Designing an antibody Fv against the GAE domain of AP-1 complex subunit gamma-1

Target, the GAE domain from Mycosarcoma maydis: TVAKSHTVYTKHGLTITLTPTTNPARPEIVHITARFTSATSAISNINFQAAVPKTHKLQMQAISNSTVHPDSTETQPLRVMVPPGAAVRLRLRIAFQVDGHSVQDQTDWAQPS

Starting design: VH: EVQLVQSGAEVKKPGESLKISCKGSGYNFDDSYIGWVRQMPGKGLEWMGMIEFFFGDIYYSEKFKVQVTISADKSISTAYLQWSSLKASDTAMYYCAREDMFRNRFGDYWGQGTLVTVSS VL: DIVMTQTPLSLSVTPGQPASISCRSSQSLTSELGNAYLHWYLQKPGQSPQLLIYEVSKRASGVPDRFSGSGSGTDFTLKISRVEAEDVGVYYCMQGHNPLYTFGQGTKVEIK

The site combines strand residues, including Gln49 to Ala51, Lys57 to Gln59, Arg79 to Met81 and Arg89 to Arg93, with the loop from Val52 to His56. It is rich in lysine and arginine, whose charged tips sit on long, largely nonpolar stems.

Every binding verdict here, like every structure, comes from prediction rather than measurement. Binder residues are marked VH or VL and numbered sequentially along each chain; unmarked residues are the target's. Each variant is built on and compared with the template, the best design so far, and its changes carry forward only if it becomes the new template.

Q: Do VH Asp31→Gln, VH Phe55→Asp and VL Glu32→Tyr undermine what the template does well?

A: No, predicted binding keeps pace. VH Gln31 trades salt bridges with Arg91 and Arg93 for hydrogen bonds to Arg93 and Gln106. VH Asp55 gives up packing on Ala51 to Pro53 but pairs with Arg89, and VL Tyr32 adds contact with Arg26 and Ile29. Gains and losses may cancel.

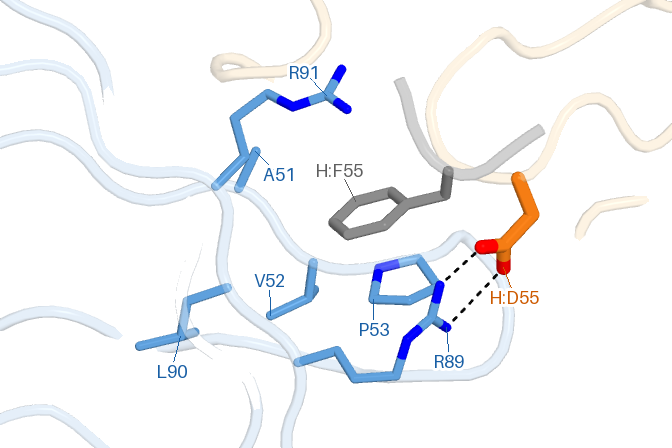
VH Phe55→Asp, with the old side chain gray, the new one orange, and target residues including Pro53 and Arg89 blue. The close-ups each come from a single predicted structure, whose polar contacts are dashed; the text goes by what most predictions agree on, which may be fewer bonds.

Q: Do VH Phe102→Gln, VL Ser31→Glu and VL Leu33→Met improve binding?

A: No, predicted binding is far worse. In the template, VH Phe102 spans Gln49 to Ala51 and Arg91 to Arg93, VL Leu33 nestles among Lys57, Gln59, Arg79 and Met81, and VL Ser31 grazes Lys57. The variant cannot be placed reliably, so damage to those two nonpolar anchors is only a plausible explanation.

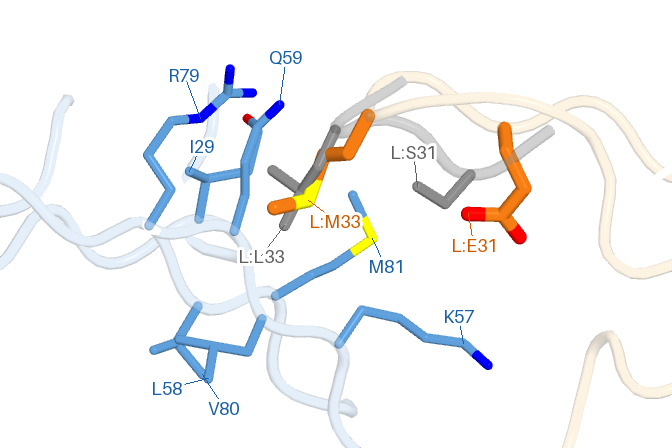
VL Leu33→Met and VL Ser31→Glu with Lys57, Gln59, Arg79 and Met81.

Q: How does predicted affinity respond to VH Phe54→Tyr, VL Glu32→Tyr and VL Leu33→Lys?

A: It falls sharply. VH Tyr54 gains a hydrogen bond to Asp108 and VL Tyr32 one to Gln59, but VL Lys33 loses leucine's broad packing and its backbone bonds to Gln59 and Arg79. A positive charge probably fits poorly between Lys57 and Arg79.

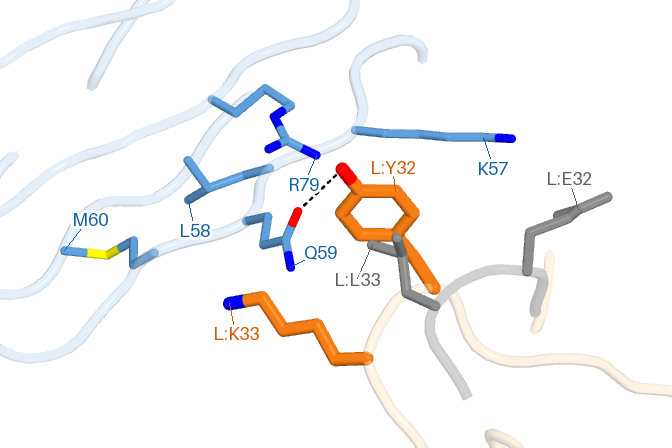
VL Leu33→Lys and VL Glu32→Tyr with Lys57, Gln59 and Arg79, the old binder overlaid on the new pose.

Q: With VH Asp31→Asn and VL Ser31→His, is binding tighter, looser or the same?

A: Slightly tighter in the prediction, and this becomes the template. VH Asn31 replaces its salt bridges with hydrogen bonds to Arg91 and Gln106, while the VH Asp30 backbone also bonds to Arg91. The larger VL His31 rests against Lys57, which serine hardly reaches. Either change could be responsible.

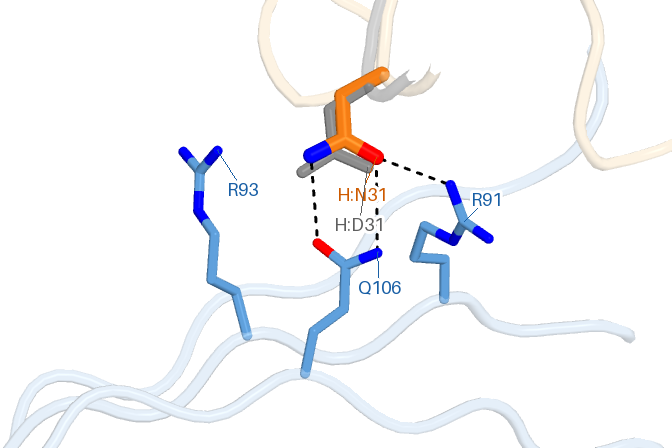
VH Asp31→Asn with Arg91, Arg93 and Gln106.

Q: Is there reason to worry about VL Gly34→Glu, VL His97→Phe and VL Tyr101→Asp?

A: Yes, binding is predicted to worsen. VL Glu34 adds a salt bridge to Lys57 and a bond to the Leu58 backbone, and VL Phe97 keeps its backbone bond to Lys57. However, VL Asp101 loses tyrosine's hydrogen bond to Lys54, and an acid left without a target partner may outweigh the gains.

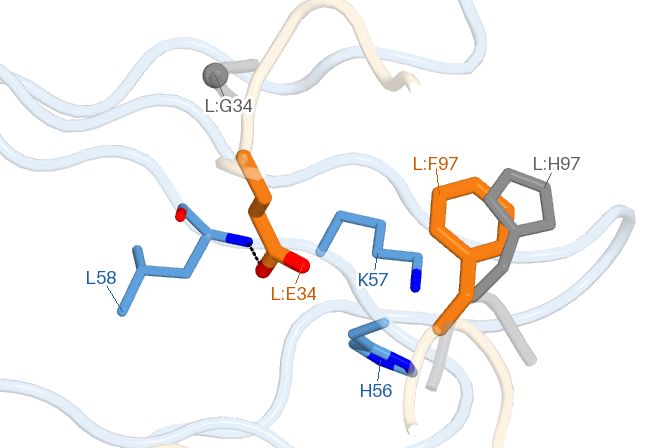
VL Gly34→Glu and VL His97→Phe with His56, Lys57 and Leu58.

Q: Is the interaction likely to be reinforced by VL His97→Phe alone?

A: Yes, a slight gain is predicted, and the change joins the template. The bond to Lys57 uses the binder's backbone and survives the swap. Elsewhere, VH Phe102 regains Leu92 and VL His31 reaches Met81. The new ring adds no target contact, so its benefit may be indirect.

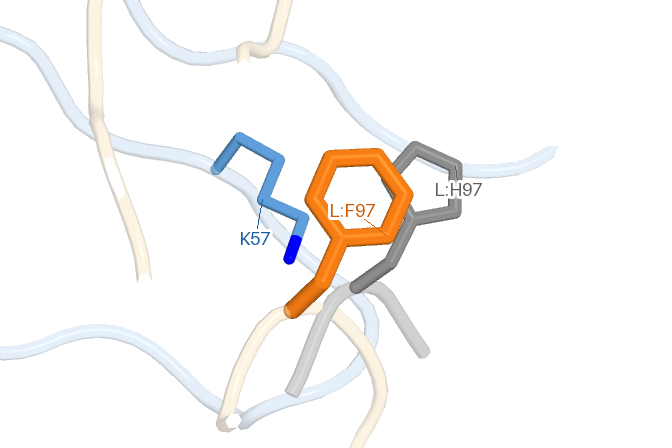
VL His97→Phe with Lys57.

Q: Does VL Pro99→Asp undermine the template's hold on the target?

A: No, it is predicted to keep pace. VL Asp99 still lies against Lys54 and adds a salt bridge to Lys57, while some VH packing on Lys54, Arg91 and Leu92 disappears. An extra charge pair need not bring a net gain.

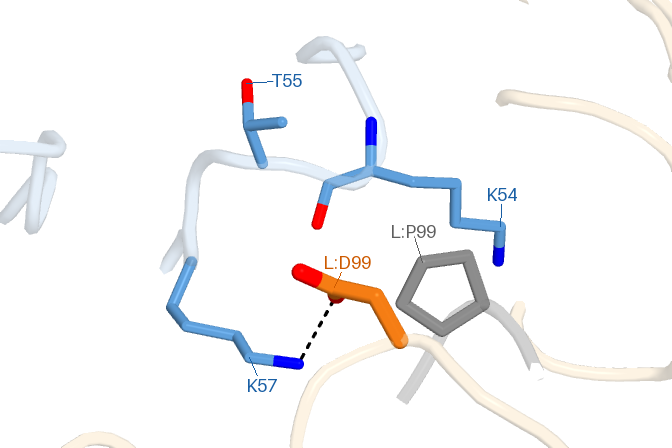
VL Pro99→Asp with Lys54, Thr55 and Lys57.

Q: Does VL Asn35→Leu improve binding?

A: No, the predicted effect is roughly neutral. Leucine cannot make asparagine's hydrogen bond to the Leu58 backbone and only brushes that residue, which suggests the bond contributes little.

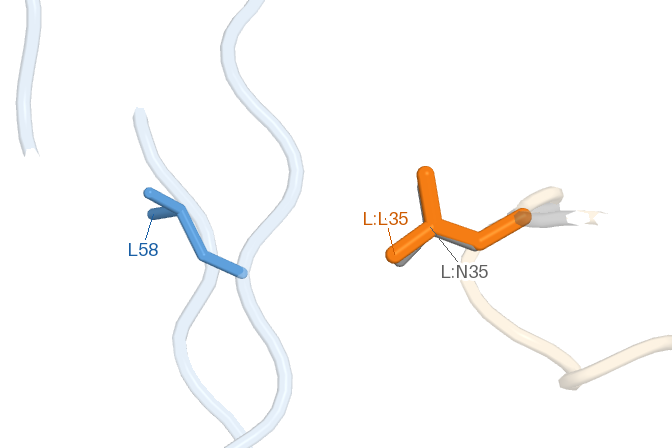
VL Asn35→Leu with Leu58.

Q: What happens to predicted affinity with VH Tyr33→Asn, VL Gly34→Glu and VL Tyr101→Asp?

A: It rises slightly, giving a new template. VL Glu34 gains contact with Lys57 and bonds to the Leu58 backbone, while both replaced tyrosines give up their hold on Lys54. This design differs from the earlier, poorer one carrying both VL acids only by VH Asn33, so that change helps in this setting. The smaller residue may make room for VH Glu52, which now touches Pro53 and bonds to the Lys54 backbone.

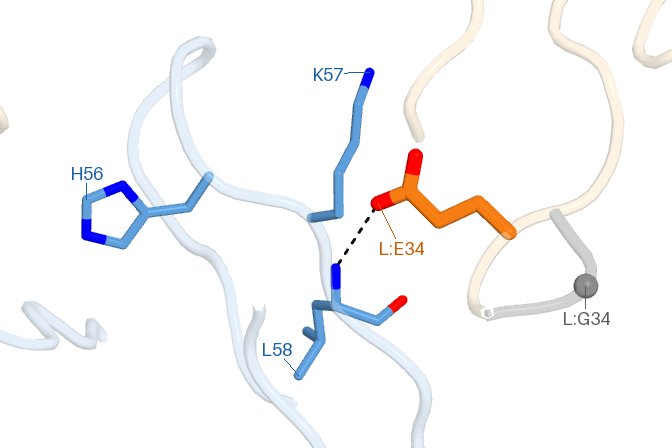
VL Gly34→Glu with His56, Lys57 and Leu58.

Q: What is the verdict on VH Met101→Ile, VH Asn104→Arg and VL Tyr37→Gln: tighter, looser or the same?

A: Tighter, as modelled, and all three enter the template. VH Arg104 reaches the backbone of Pro53 and His56, where asparagine makes no lasting contact. VH Ile101 preserves packing on Ala51 and Arg91, VL Gln37 has no stable target partner, and VL Asp101 now pairs with Lys54. The added grip on the loop is a likely contributor, though no change is isolated.

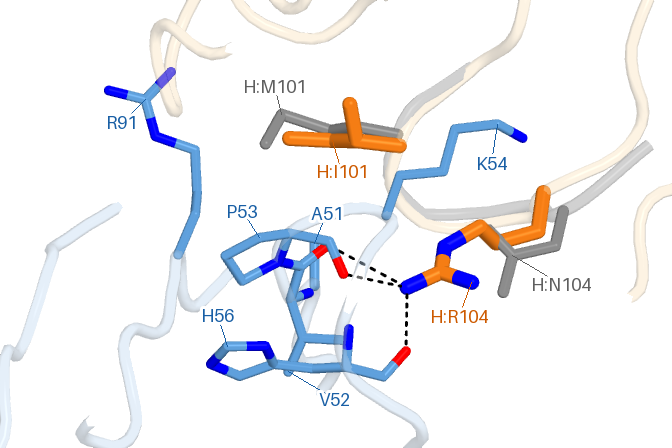
VH Met101→Ile and VH Asn104→Arg with Ala51, Pro53, His56 and Arg91.

Q: Should VH Asn31→Asp and VL Glu34→Gly be a concern for binding?

A: Yes, it is predicted to weaken. VH Asp31 recovers its salt bridges with Arg91 and Arg93, but VH Asp30 loses its own to Arg91, so the neighbouring acids may compete. VL Gly34 also surrenders glutamate's hold on Lys57 and Leu58.

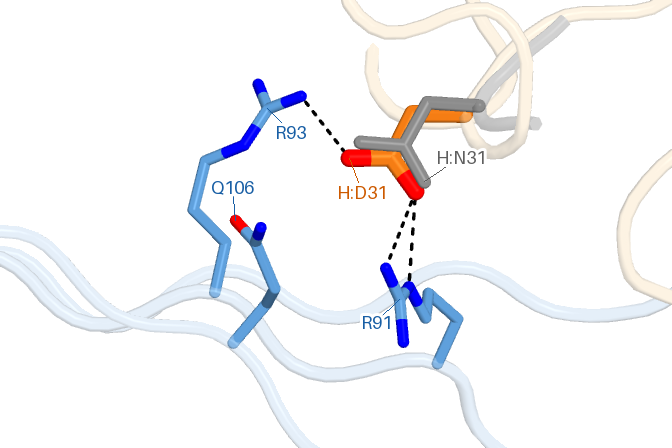
VH Asn31→Asp with Arg91, Arg93 and Gln106.

Q: Are VH Glu52→Asp, VL His31→Asp and VL Glu32→Trp likely to reinforce the interaction?

A: No, it is predicted to be badly undermined. The shorter VH Asp52 loses the bond to the Lys54 backbone, and the salt bridge from VH Glu99 to Lys54 also goes. VL Trp32 exchanges a salt bridge with Arg26 for bulky packing. VL Asp31 pairs with Lys57, apparently too little to compensate.

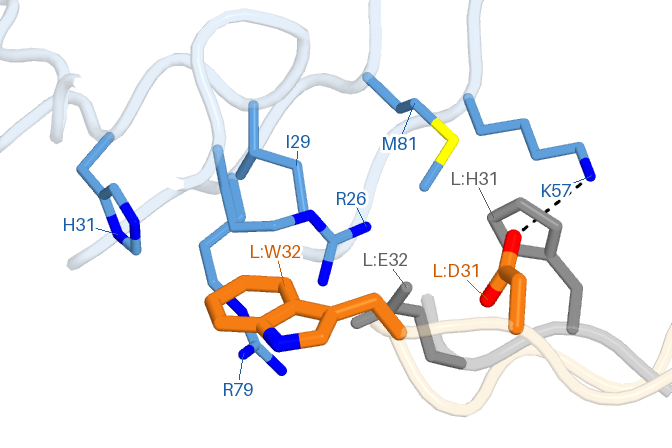
VL Glu32→Trp and VL His31→Asp with Arg26, Ile29, Lys57 and Arg79.

Q: Do VH Asn31→Glu and VH Tyr59→Glu undermine the template's strengths?

A: Yes, predicted binding is worse. As with aspartate, VH Glu31 pairs with Arg91 and Arg93 while VH Asp30 loses its salt bridge, again suggesting competition. VH Glu59 also forfeits most of the ring's contact with Lys54 and Thr55, so the cost may be shared.

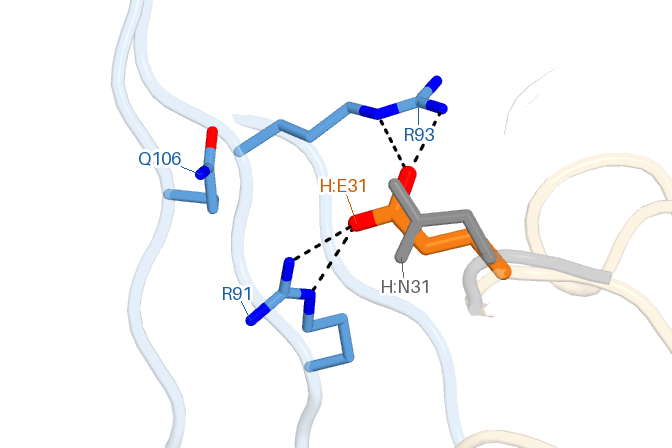
VH Asn31→Glu with Arg91, Arg93 and Gln106.

Q: Is binding improved by VH Phe54→Tyr, VL His31→Tyr and VL Glu32→Asp?

A: No, the prediction is about the same. VH Tyr54 keeps its packing and adds a hydrogen bond to Asp108, VL Tyr31 still covers Lys57 and Met81, and VL Asp32 still pairs with Arg26. Some VL packing on Met81 is lost, but these similar side chains seem to do much the same jobs.

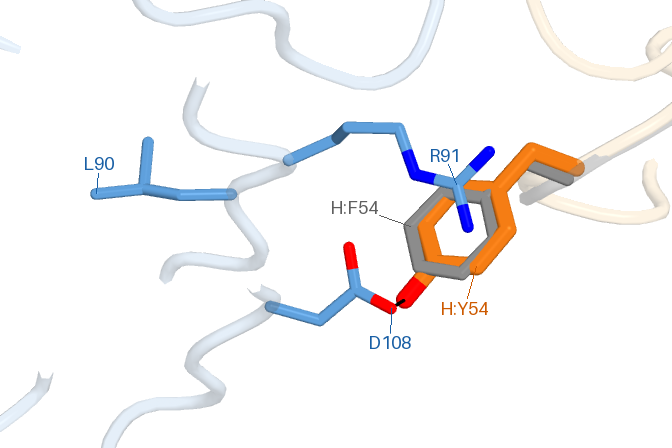
VH Phe54→Tyr with Arg91 and Asp108.

Q: How does predicted affinity move with VH Asn31→Tyr, VH Phe102→Glu and VH Arg104→Leu?

A: It falls steeply. VH Glu102 pairs with Arg93 but retains packing only on Gln49, and VH Leu104 cannot make arginine's bonds to the loop backbone. VH Tyr31 keeps a bond to Gln106 and leans on Arg91 and Arg93. A salt bridge appears a poor substitute for broad aromatic contact.

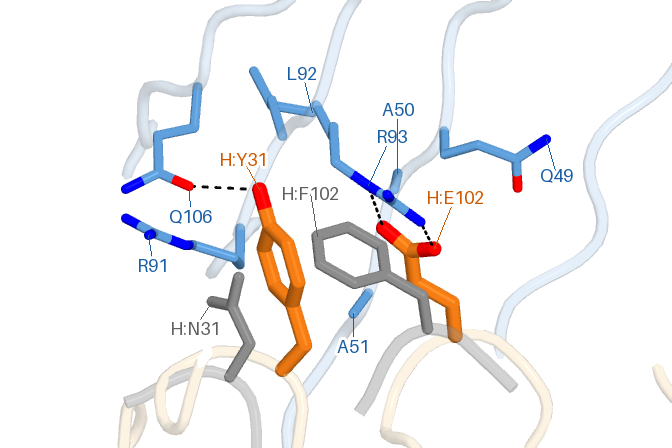
VH Phe102→Glu and VH Asn31→Tyr with Gln49, Arg91, Arg93 and Gln106.

Q: Do VH Phe54→Lys and VL His31→Gln leave binding tighter, looser or the same?

A: About the same, as computed. VH Lys54 still lies along Arg91 and Asp108, where a new salt bridge to the acid may offset repulsion from the arginine. VL Gln31 leaves Met81 but adds a hydrogen bond to Lys57.

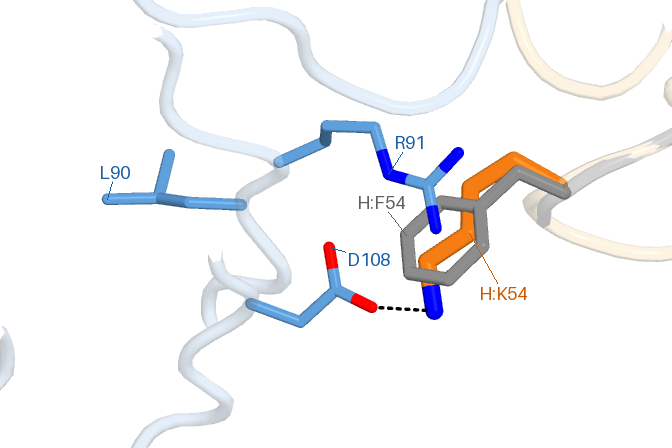
VH Phe54→Lys with Arg91 and Asp108.

Q: Is there reason to worry about VH Phe55→Ile, VL Leu33→Gln and VL Asp101→Gln?

A: No, predicted binding is little changed. VH Ile55 keeps only Pro53 from a wide patch, and VL Gln101 loses the salt bridge to Lys54. VL Gln33 still fits against Arg79 and Met81 and adds hydrogen bonds to Arg79 and the Lys57 backbone, which may compensate.

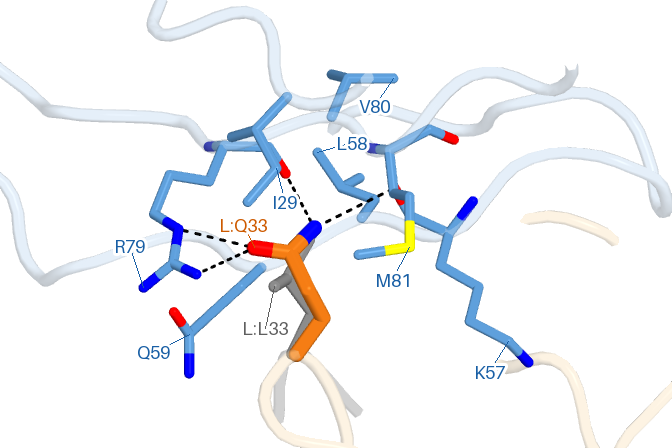
VL Leu33→Gln with Lys57, Arg79 and Met81.

Q: Is the interaction likely to be reinforced by VH Asn31→His, VH Phe54→Asp and VH Phe102→Gln?

A: No, a large loss is predicted. VH Gln102 offers only a bond to the Ala50 backbone, and neighbouring VH Ile101 loses Ala51 and Arg91. VH Asp54 pairs with Arg91 but sits near the like-charged Asp108, and VH His31 shifts to Arg93. Removal of VH Phe102 is again the likeliest cause.

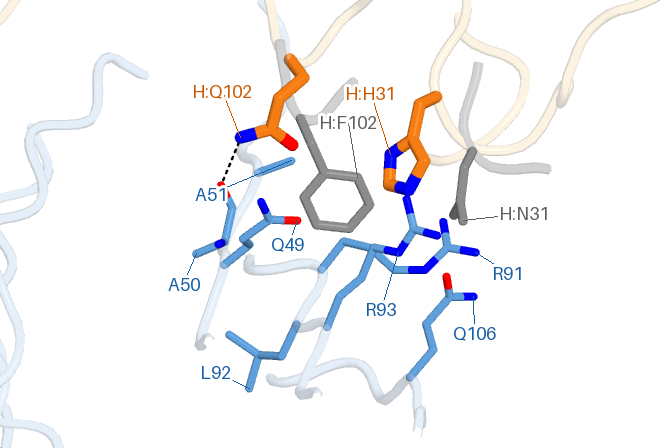
VH Phe102→Gln and VH Asn31→His with Ala50, Arg91 and Arg93.

Q: Do VH Asp30→Thr, VL Thr30→Tyr and VL Ala60→Phe undermine what the template does well?

A: No, the variant is expected to keep pace. VH Thr30 holds Arg91 by a hydrogen bond instead of a salt bridge, so that charge pair seems replaceable. Neither VL position engages the target consistently, before or after.

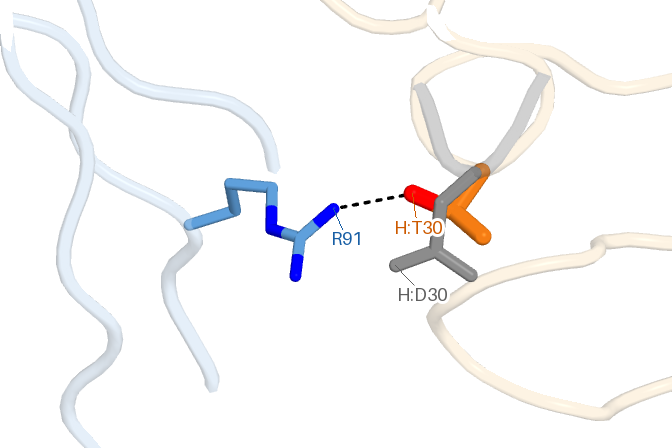
VH Asp30→Thr with Arg91.

The best design is the template completed by VH Met101→Ile, VH Asn104→Arg and VL Tyr37→Gln. It also carries VH Asn31, VH Asn33, VL His31, VL Glu34, VL Phe97 and VL Asp101. It is predicted to bind far better than the start, with a confidently modelled interface.

Final design: VH: EVQLVQSGAEVKKPGESLKISCKGSGYNFDNSNIGWVRQMPGKGLEWMGMIEFFFGDIYYSEKFKVQVTISADKSISTAYLQWSSLKASDTAMYYCAREDIFRRRFGDYWGQGTLVTVSS VL: DIVMTQTPLSLSVTPGQPASISCRSSQSLTHELENAQLHWYLQKPGQSPQLLIYEVSKRASGVPDRFSGSGSGTDFTLKISRVEAEDVGVYYCMQGFNPLDTFGQGTKVEIK

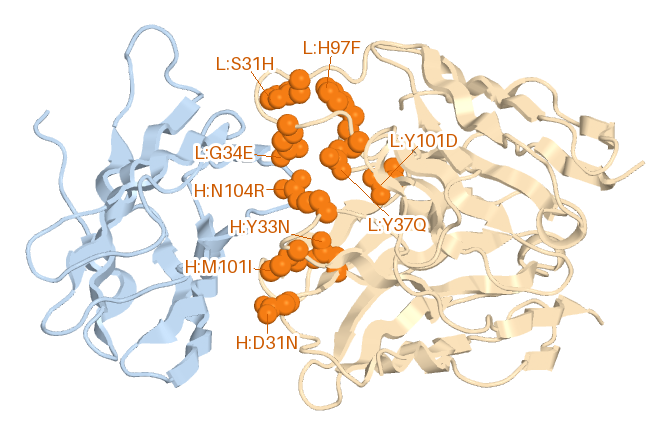
The final complex, with the target pale blue, the binder pale orange and side chains that differ from the start as orange spheres.

The predictions favor broad nonpolar packing on this positively charged site. VH Phe102, beside VH Ile101, covers the strands around Ala51 and Arg91, and every variant making it polar fares far worse, though always with other changes. VL Leu33 covers the patch around Arg79 and Met81. Glutamine is tolerated there, whereas methionine and lysine appear only in much poorer variants.

Around these anchors, the predictions favor side chains that can reach and hydrogen-bond to the target's backbone: VH Arg104 at Pro53 and His56, VH Glu52 at Lys54, and VL Glu34 at Leu58. They also favor VL Phe97, a neutral amide at VH position 31, and the small VH Asn33 alongside the added VL acids. VH Glu99 and VL Glu32 supply partners for Lys54 and Arg26, while VH position 54 accepts tyrosine or lysine. What to avoid is adding acids merely because the target is basic, especially next to VH Asp30 or in place of VH Phe102 or VH Tyr59.